Student: The site on our target, an Actinomycetota uracil-DNA glycosylase, mixes hydrophobic side chains with polar groups and exposed loop backbone. How does a nanobody pay for stripping water from such a surface?

Target sequence: MNHPIFAGVHPSWNEVLEPLNESIIGIYESISHSDFIPKTDRILAPLHYPLDEIKVVIVGQDPYPNPEYADGFAFSVREEVAPFPASLINIFKELESDLGIALPSSGNLERWSAQGVMLINRTLTTTPGESHAHQRSGWLEITASIIGEVASRGVVGILWGGNAHQLADLFDESSVIKSAHPSPLSAYRGFFGSRPFSRANEVLINRGVTPILW

Starting nanobody: QVQLQESGGGLVQAGGSLRLSCAASGQTSSIIAMGWFRQAPGKEREFVALIDLQNGTTYYADSVQGRFTISRDNAETTVYLQMNSLKPEDTAVYYCAARLPGSSPGRASYTYWGQGTQVTVSS

Predicted complex (target, then binder):
Amino acid sequence: MNHPIFAGVHPSWNEVLEPLNESIIGIYESISHSDFIPKTDRILAPLHYPLDEIKVVIVGQDPYPNPEYADGFAFSVREEVAPFPASLINIFKELESDLGIALPSSGNLERWSAQGVMLINRTLTTTPGESHAHQRSGWLEITASIIGEVASRGVVGILWGGNAHQLADLFDESSVIKSAHPSPLSAYRGFFGSRPFSRANEVLINRGVTPILW
Amino acid sequence: QVQLQESGGGLVQAGGSLRLSCAASGQTSSIIAMGWFRQAPGKEREFVALIDLQNGTTYYADSVQGRFTISRDNAETTVYLQMNSLKPEDTAVYYCAARLPGSSPGRASYTYWGQGTQVTVSS
């Protein structure tokens, strides 16, 4: 796969991506006539890590509309970003209350990706300043295929909010952790206190797998 | 690299105790976690215990919770596994593991393994 959108994709994804290749390129060509985020080589950033090492999937909706934030991973921001977006603040509050660890000083979540946490949005691109601008571009079918392949391997699914809950059937029931979305609009309705980080680690440990150092 | 040397294995009666040690050498400043896995004959290697070297958080397999304690000596990058109330089911080769961050963006973290030390618990 020589198209620029596949730059940095780990070879372990080649069989998964082969049937999707033309569709992904077609979506890219349709959205790239206008400004878009993230940059081309970051659109498939979650696939820059080995498929075989994924232990947990966290599903987001689409990139932050601020082009200075989006780094290609769901919920993650570039290293230099401060203050953090509201959903990420709430994720870190739950991290502290759930695990009793210090609040992270960086909003960049690649440290989770390096440990096998796949941070993938359902829609991989958007227009700067516009949430959900590419929702009908065809990404949903692509990311459902990618997430479905990962889920078929028995990984833990952390599913926040009703849109992500639609994917629950792709995962084993014992591997699914559902709660409200961390957005300020919903976090007090069941995200806070949901303990997704410790619950994911409990599942991993019960299977004899190394826990995530959140 | 990192080199890991386990010690402290042996034969012990059920209900007894052993203390395993794992000394790390080489480029140890990049190690982010250390821990123990075990492999019994005919079984896959399974997680036992892990300590996060950045914040001290410890993790244990359910089968050893309350009986085993992982600890560290920060001065020498050495971790210990205190194994109390040993059962025949704990019989296995115990491997030390050290986790390092990926060497570049997009590279997953690495695990270095020791050679293993045999623990045999007789009934």

Tutor: By fitting its shape and offering partners to buried polar groups. Every structure here is computed rather than measured, as is each verdict on binding.

Student: Begin with T57I/A108R/S109V. In the binder's CDR2, T57 grazes target I101. In CDR3, A108 rests on target P50, and S109 packs against and hydrogen-bonds to target A114. Does this mutant improve complementarity?

Tutor: Yes, predicted binding improves, and it becomes the best design so far. I57 meets target L99 and I101, and R108 forms a salt bridge with target E53. V109 keeps the backbone-to-backbone bond to target A114 and also touches Q115. Binder N55 reaches target I101, while framework F47 loses its backbone bond to target G208. Added nonpolar contact and charge pairing probably help, but no single edit can take the credit.

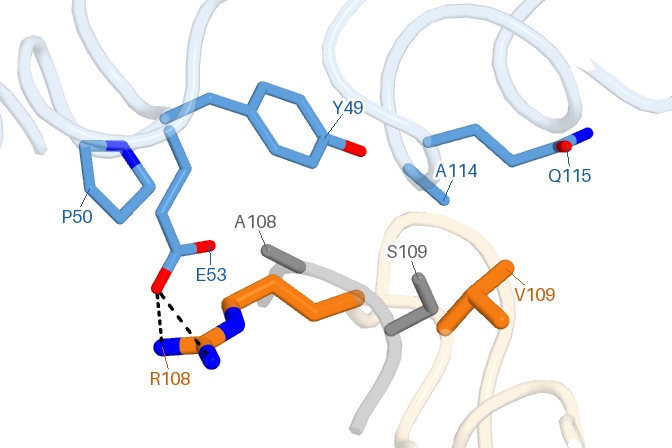
A108R/S109V beside target Y49, P50, E53, A114 and Q115, with old side chains gray, new ones orange and target residues blue. Only one of the repeated predictions is pictured each time, with dashes for its possible hydrogen bonds; some don't hold up in repeat predictions, and the text doesn't count them.

Student: In CDR1, I32 leans on target L213. Could I32V cost the binder some grip?

Tutor: Yes, the modelled grip loosens, so I32 stays. Valine is one carbon smaller and only brushes target L213, suggesting that isoleucine's reach matters.

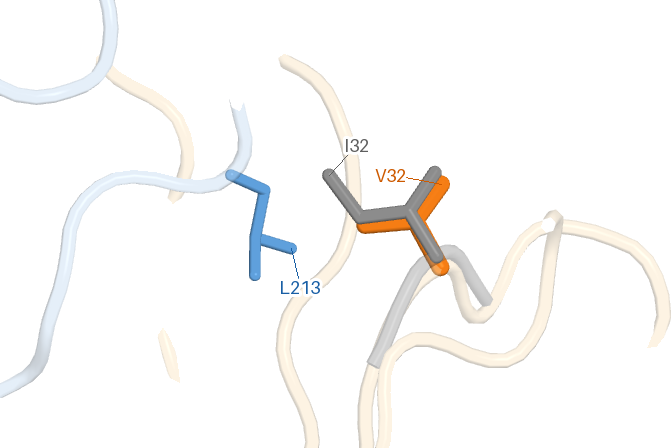
I32V beside target L213.

Student: Y59 in CDR2 lies against target I205 and P211, while R107 in CDR3 skims target Y49 and A114. Is Y59Q/R107L better, worse or a tie?

Tutor: Far worse in the prediction, with no reliable placement on the target. Losing an aromatic ring from a nonpolar patch is a plausible cause, though R107L may contribute.

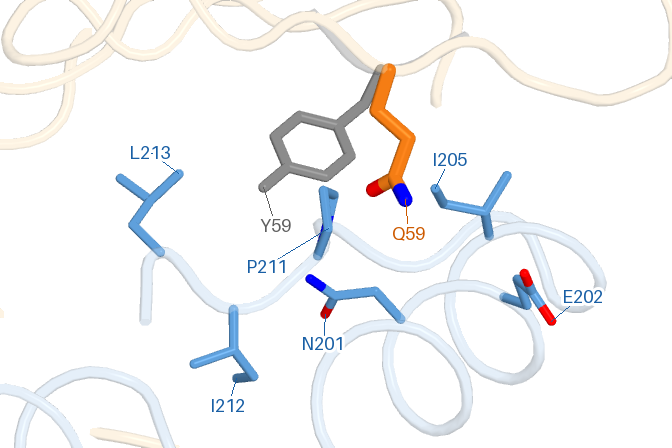
Y59Q laid onto the earlier design's pose, near target I205, P211 and L213.

Student: The binder's L50, in CDR2, shares target P211 with Y59. Does L50I/Y59F improve the fit?

Tutor: No, computed binding worsens, and the binder sits differently. I50 now meets target G208, and F59 meets target T210 and P211. Both edits preserve hydrophobic character, so leucine's shape, tyrosine's hydroxyl or both may help set the pose.

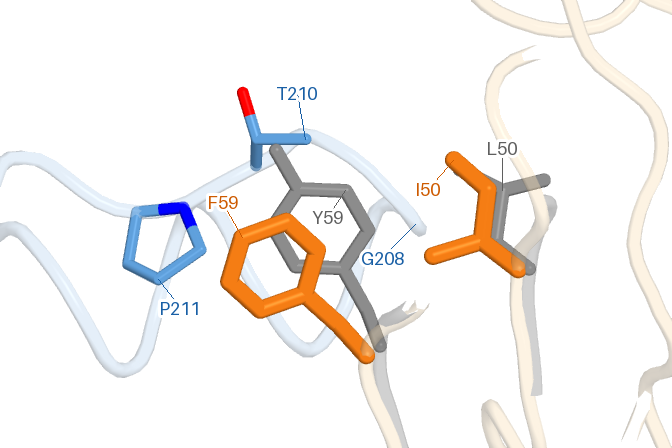
L50I/Y59F near target G208, T210 and P211, with the old binder laid onto the new pose.

Student: Could Y59R alone, replacing the ring on target I205 and P211, weaken the hold?

Tutor: Yes, the predicted hold weakens greatly, and no dependable pose emerges. A flexible, charged arginine is probably a poor substitute for a flat ring on those nonpolar residues.

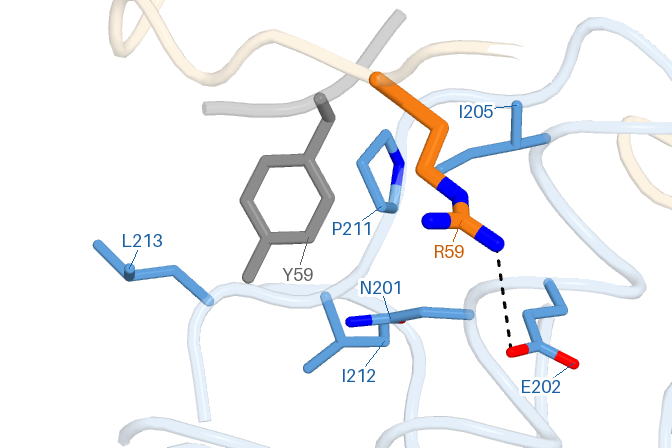
Y59R near target I205, P211 and L213.

Student: G106 in CDR3 lightly touches target Y49 and E110. How would you tag G106A: better, worse or tie?

Tutor: Worse, by a large computed margin. The binder cannot be placed with confidence. An added methyl could alter the loop's conformation, but the contacts do not explain so large a loss.

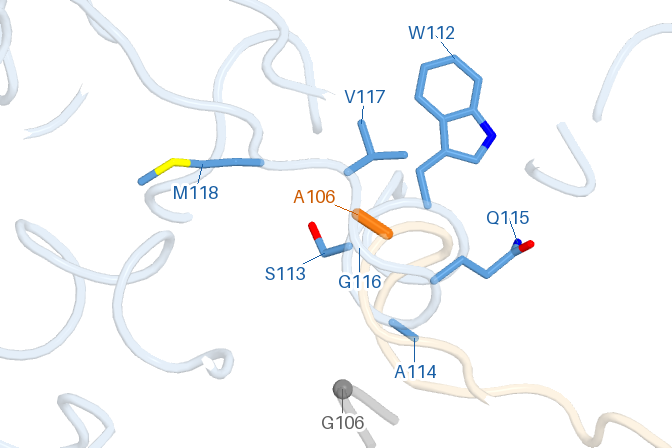
G106A laid onto the earlier design's pose, near target S113, A114 and Q115.

Student: Binder I57 covers target L99 and I101, and Y59 covers target I205 and P211. Does I57P/Y59R make the surfaces match better?

Tutor: No, binding is expected to fall sharply, and the pose is uncertain. Y59R already does that alone, so any cost of proline's constrained backbone is hidden.

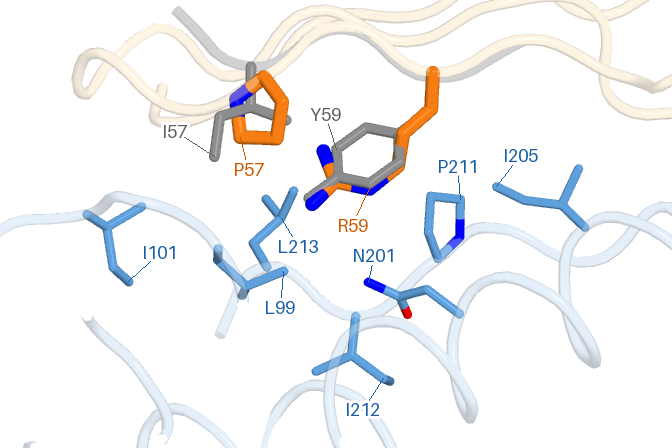
I57P/Y59R laid onto the earlier design's pose, near target L99, I101, I205 and P211.

Student: The binder's R99, in CDR3, sits near another positive charge, target K55. Could R99L loosen the grip?

Tutor: No, the predicted grip tightens, and R99L joins the best design so far. The leucine only grazes target T210 and L213, so relief of charge repulsion is a likely reason. Contacts also shift: framework F37 meets target T210, F47 regains its bond to target G208, and Y59 reaches target L213. Meanwhile, binder N55 eases off target I101, and I57 off target L99.

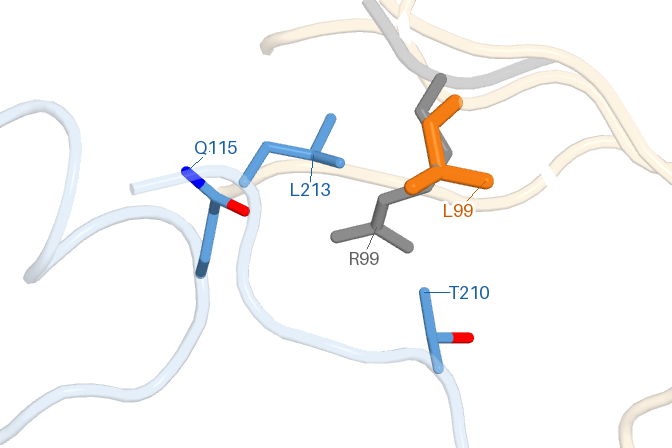
R99L near target Q115, T210 and L213.

Student: L50N replaces the binder leucine resting on target P211. Better, worse or tie?

Tutor: Far worse, as modelled, with no trustworthy pose. Asparagine is close to leucine in size but polar, and a proline ring offers its amide no hydrogen bond. That probably makes it costly to bury.

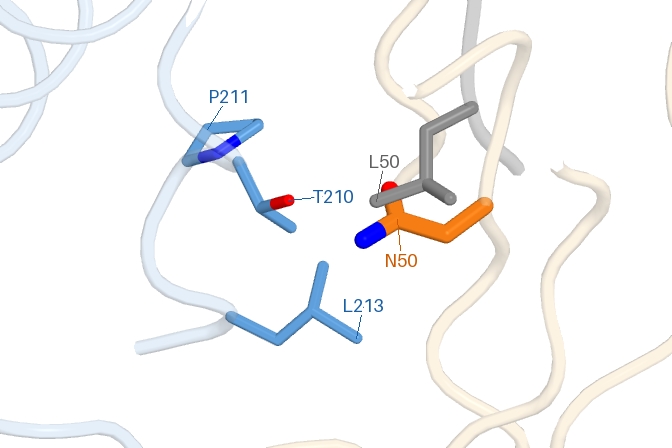
L50N near target T210, P211 and L213.

Student: N55 in CDR2 now just brushes target I101, and the backbone of binder G106 hydrogen-bonds to target Y49. Does N55L/G106W improve complementarity?

Tutor: No, predicted binding is much poorer. L55 finds no lasting contact, while W106 lies against target H10 and H48 without the bond to Y49. The bulky ring may displace the loop, though the two edits cannot be separated.

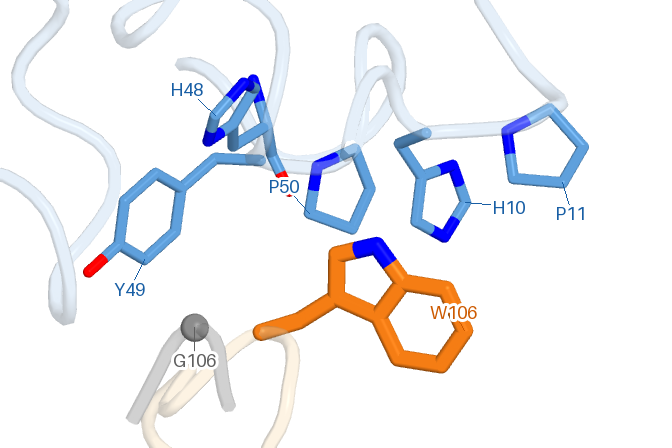
G106W near target H10, H48 and Y49.

Student: Binder Y59 now spans target I205, P211 and L213. R108 lies along target Y49 and P50 and pairs with E53. Could Y59N/R108A cost some grip?

Tutor: Yes, a great deal in the prediction. N59 keeps target I205 and P211 but loses L213, and A108 merely skims target Y49, E53 and A114. Losing the ring and losing the salt bridge may both count.

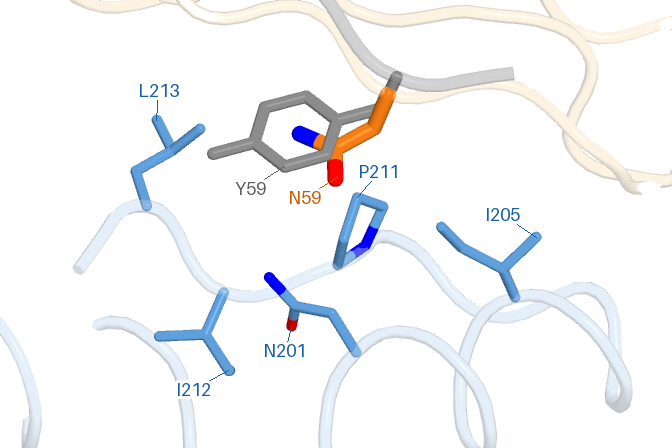
Y59N near target I205, P211 and L213.

Student: Y59I/L99F/R108E changes that same ring and salt bridge, plus the binder leucine grazing target T210 and L213. Which tag does it get?

Tutor: Far worse, by computation, and no convincing pose forms. Glutamate could repel target E53, and the other two edits could fit poorly despite being hydrophobic. Their shares of the loss are unknown.

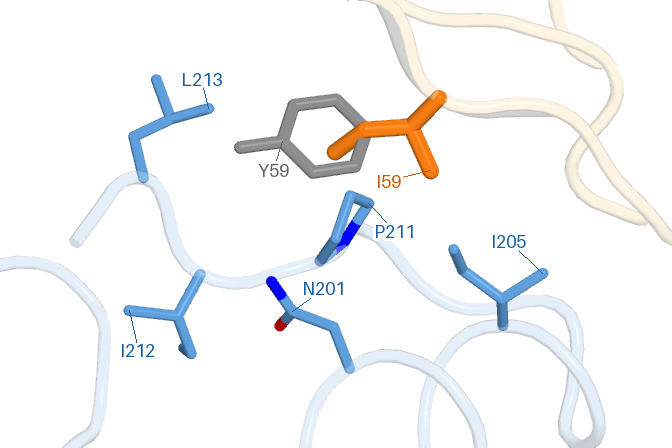
Y59I laid onto the earlier design's pose, near target I205, P211 and L213.

Student: With binder L50 on target P211 and G106 bonded to target Y49, does L50F/G106Y improve the fit?

Tutor: No, modelled binding drops steeply. F50 meets target T210 instead of P211, and Y106 meets target H48 while keeping the backbone bond to Y49. Binder N55 and I57 recover their contacts with target I101 and L99, but Y59 loses target L213. The larger rings may shift the binder away from the P211 and L213 patch.

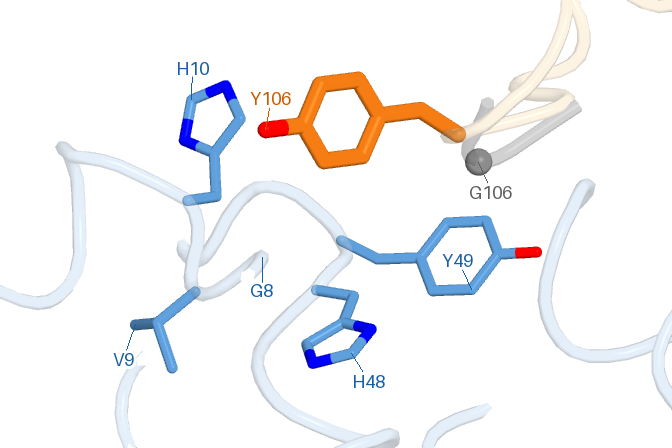
G106Y near target H10, H48 and Y49.

Student: A33 in CDR1 touches target L213, while Q54 in CDR2 has no consistent partner. Could A33G/Q54D weaken the hold?

Tutor: No, the computed hold strengthens, and both edits enter the best design so far. G33 scarcely reaches target L213, but binder L50 now packs against it, so removing the methyl may let the surfaces settle together. D54 has no consistent partner either, although its charge could act at a distance.

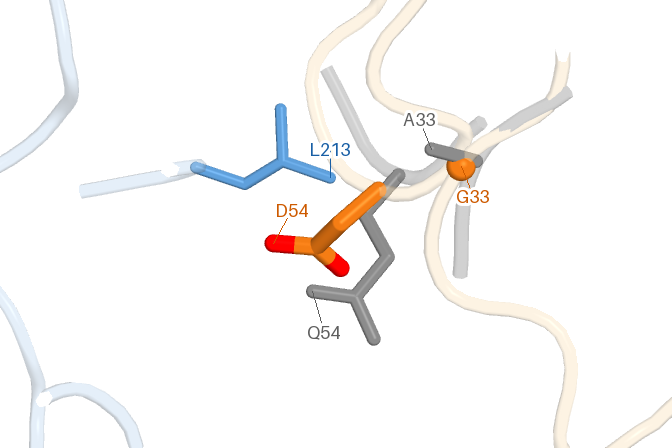
A33G/Q54D with target L213.

Student: While G33 grazes target L213, D52 in CDR2 sits against it. Is G33I/D52F better, worse or a tie?

Tutor: It is predicted to be far worse, with no reliable pose. Hydrophobic groups might seem suited to a leucine, but two larger side chains probably overcrowd a spot that the binder already surrounds.

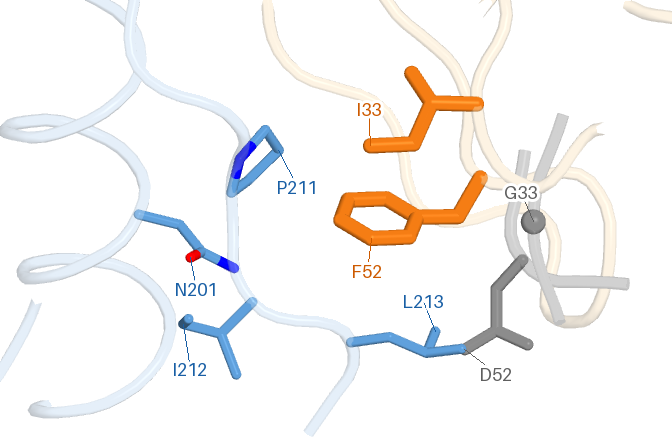
G33I/D52F near target P211, I212 and L213.

Student: Binder G106 has its backbone bond to target Y49, and R107 skims target A114. Does G106I/R107T improve complementarity?

Tutor: Yes, predicted binding improves, and both edits are kept. I106 packs against target Y49 in place of the hydrogen bond, and T107 lightly touches target Y49 and A114. The new packing may help, but size alone cannot explain it, since mutants with alanine, tryptophan or tyrosine here fare badly. Isoleucine's branched shape, the neighbouring threonine or the other edits present could make the difference.

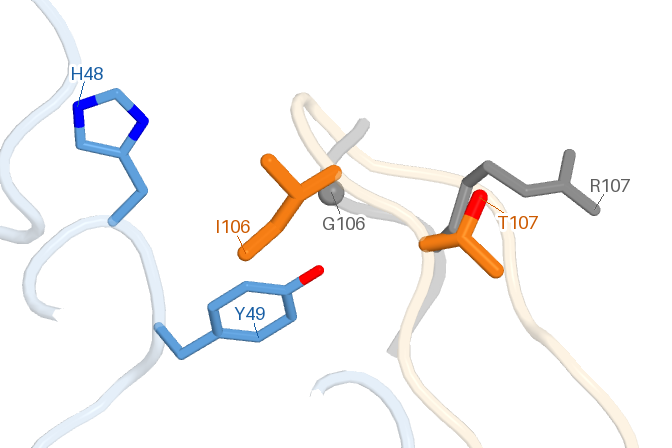
G106I/R107T near target H48 and Y49.

Student: Which design is best overall?

Tutor: This last one, carrying A33G/Q54D/T57I/R99L/G106I/R107T/A108R/S109V. Its predicted binding is far better than that of the starting design, and its interface is modelled with confidence.

Final sequence: QVQLQESGGGLVQAGGSLRLSCAASGQTSSIIGMGWFRQAPGKEREFVALIDLDNGITYYADSVQGRFTISRDNAETTVYLQMNSLKPEDTAVYYCAALLPGSSPITRVYTYWGQGTQVTVSS

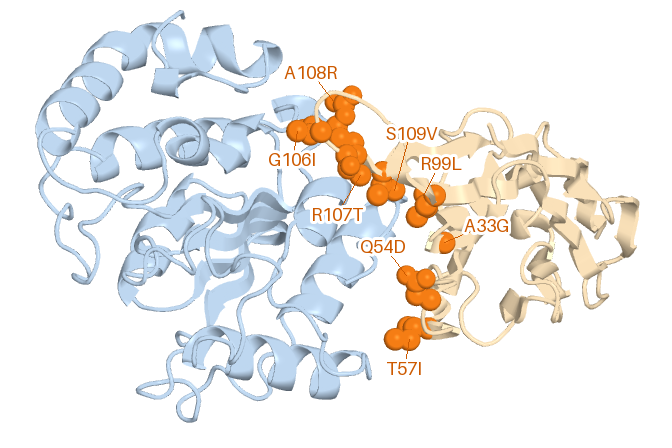
The whole final complex, with the target pale blue, the binder pale orange and side chains that differ from the start as orange spheres.

Student: So what does this target want from a binder?

Tutor: The predictions favor closely fitted, mostly nonpolar cover over target I205, T210, P211 and L213. The binder supplies it with aromatic F37, F47 and Y59 and aliphatic I32 and L50, while F47 also bonds to the backbone of target G208. Single edits support isoleucine at binder position 32, leucine at 50, tyrosine at 59, and leucine over arginine at 99.

Around that core, they favor branched hydrophobic residues on the binder: I57 on target I101, I106 on target Y49, and V109 on target A114 and Q115. They also favor a positive R108 facing target E53 and a small residue at binder position 33. These arrive in combined edits, so their individual value is less certain.

On the binder, the predictions argue against a polar side chain at 50, losing the tyrosine at 59, shortening 32, and placing positive charge near target K55. More tentatively, they argue against negative charge facing target E53, large rings at binder positions 50 and 106, and extra bulk crowding target L213.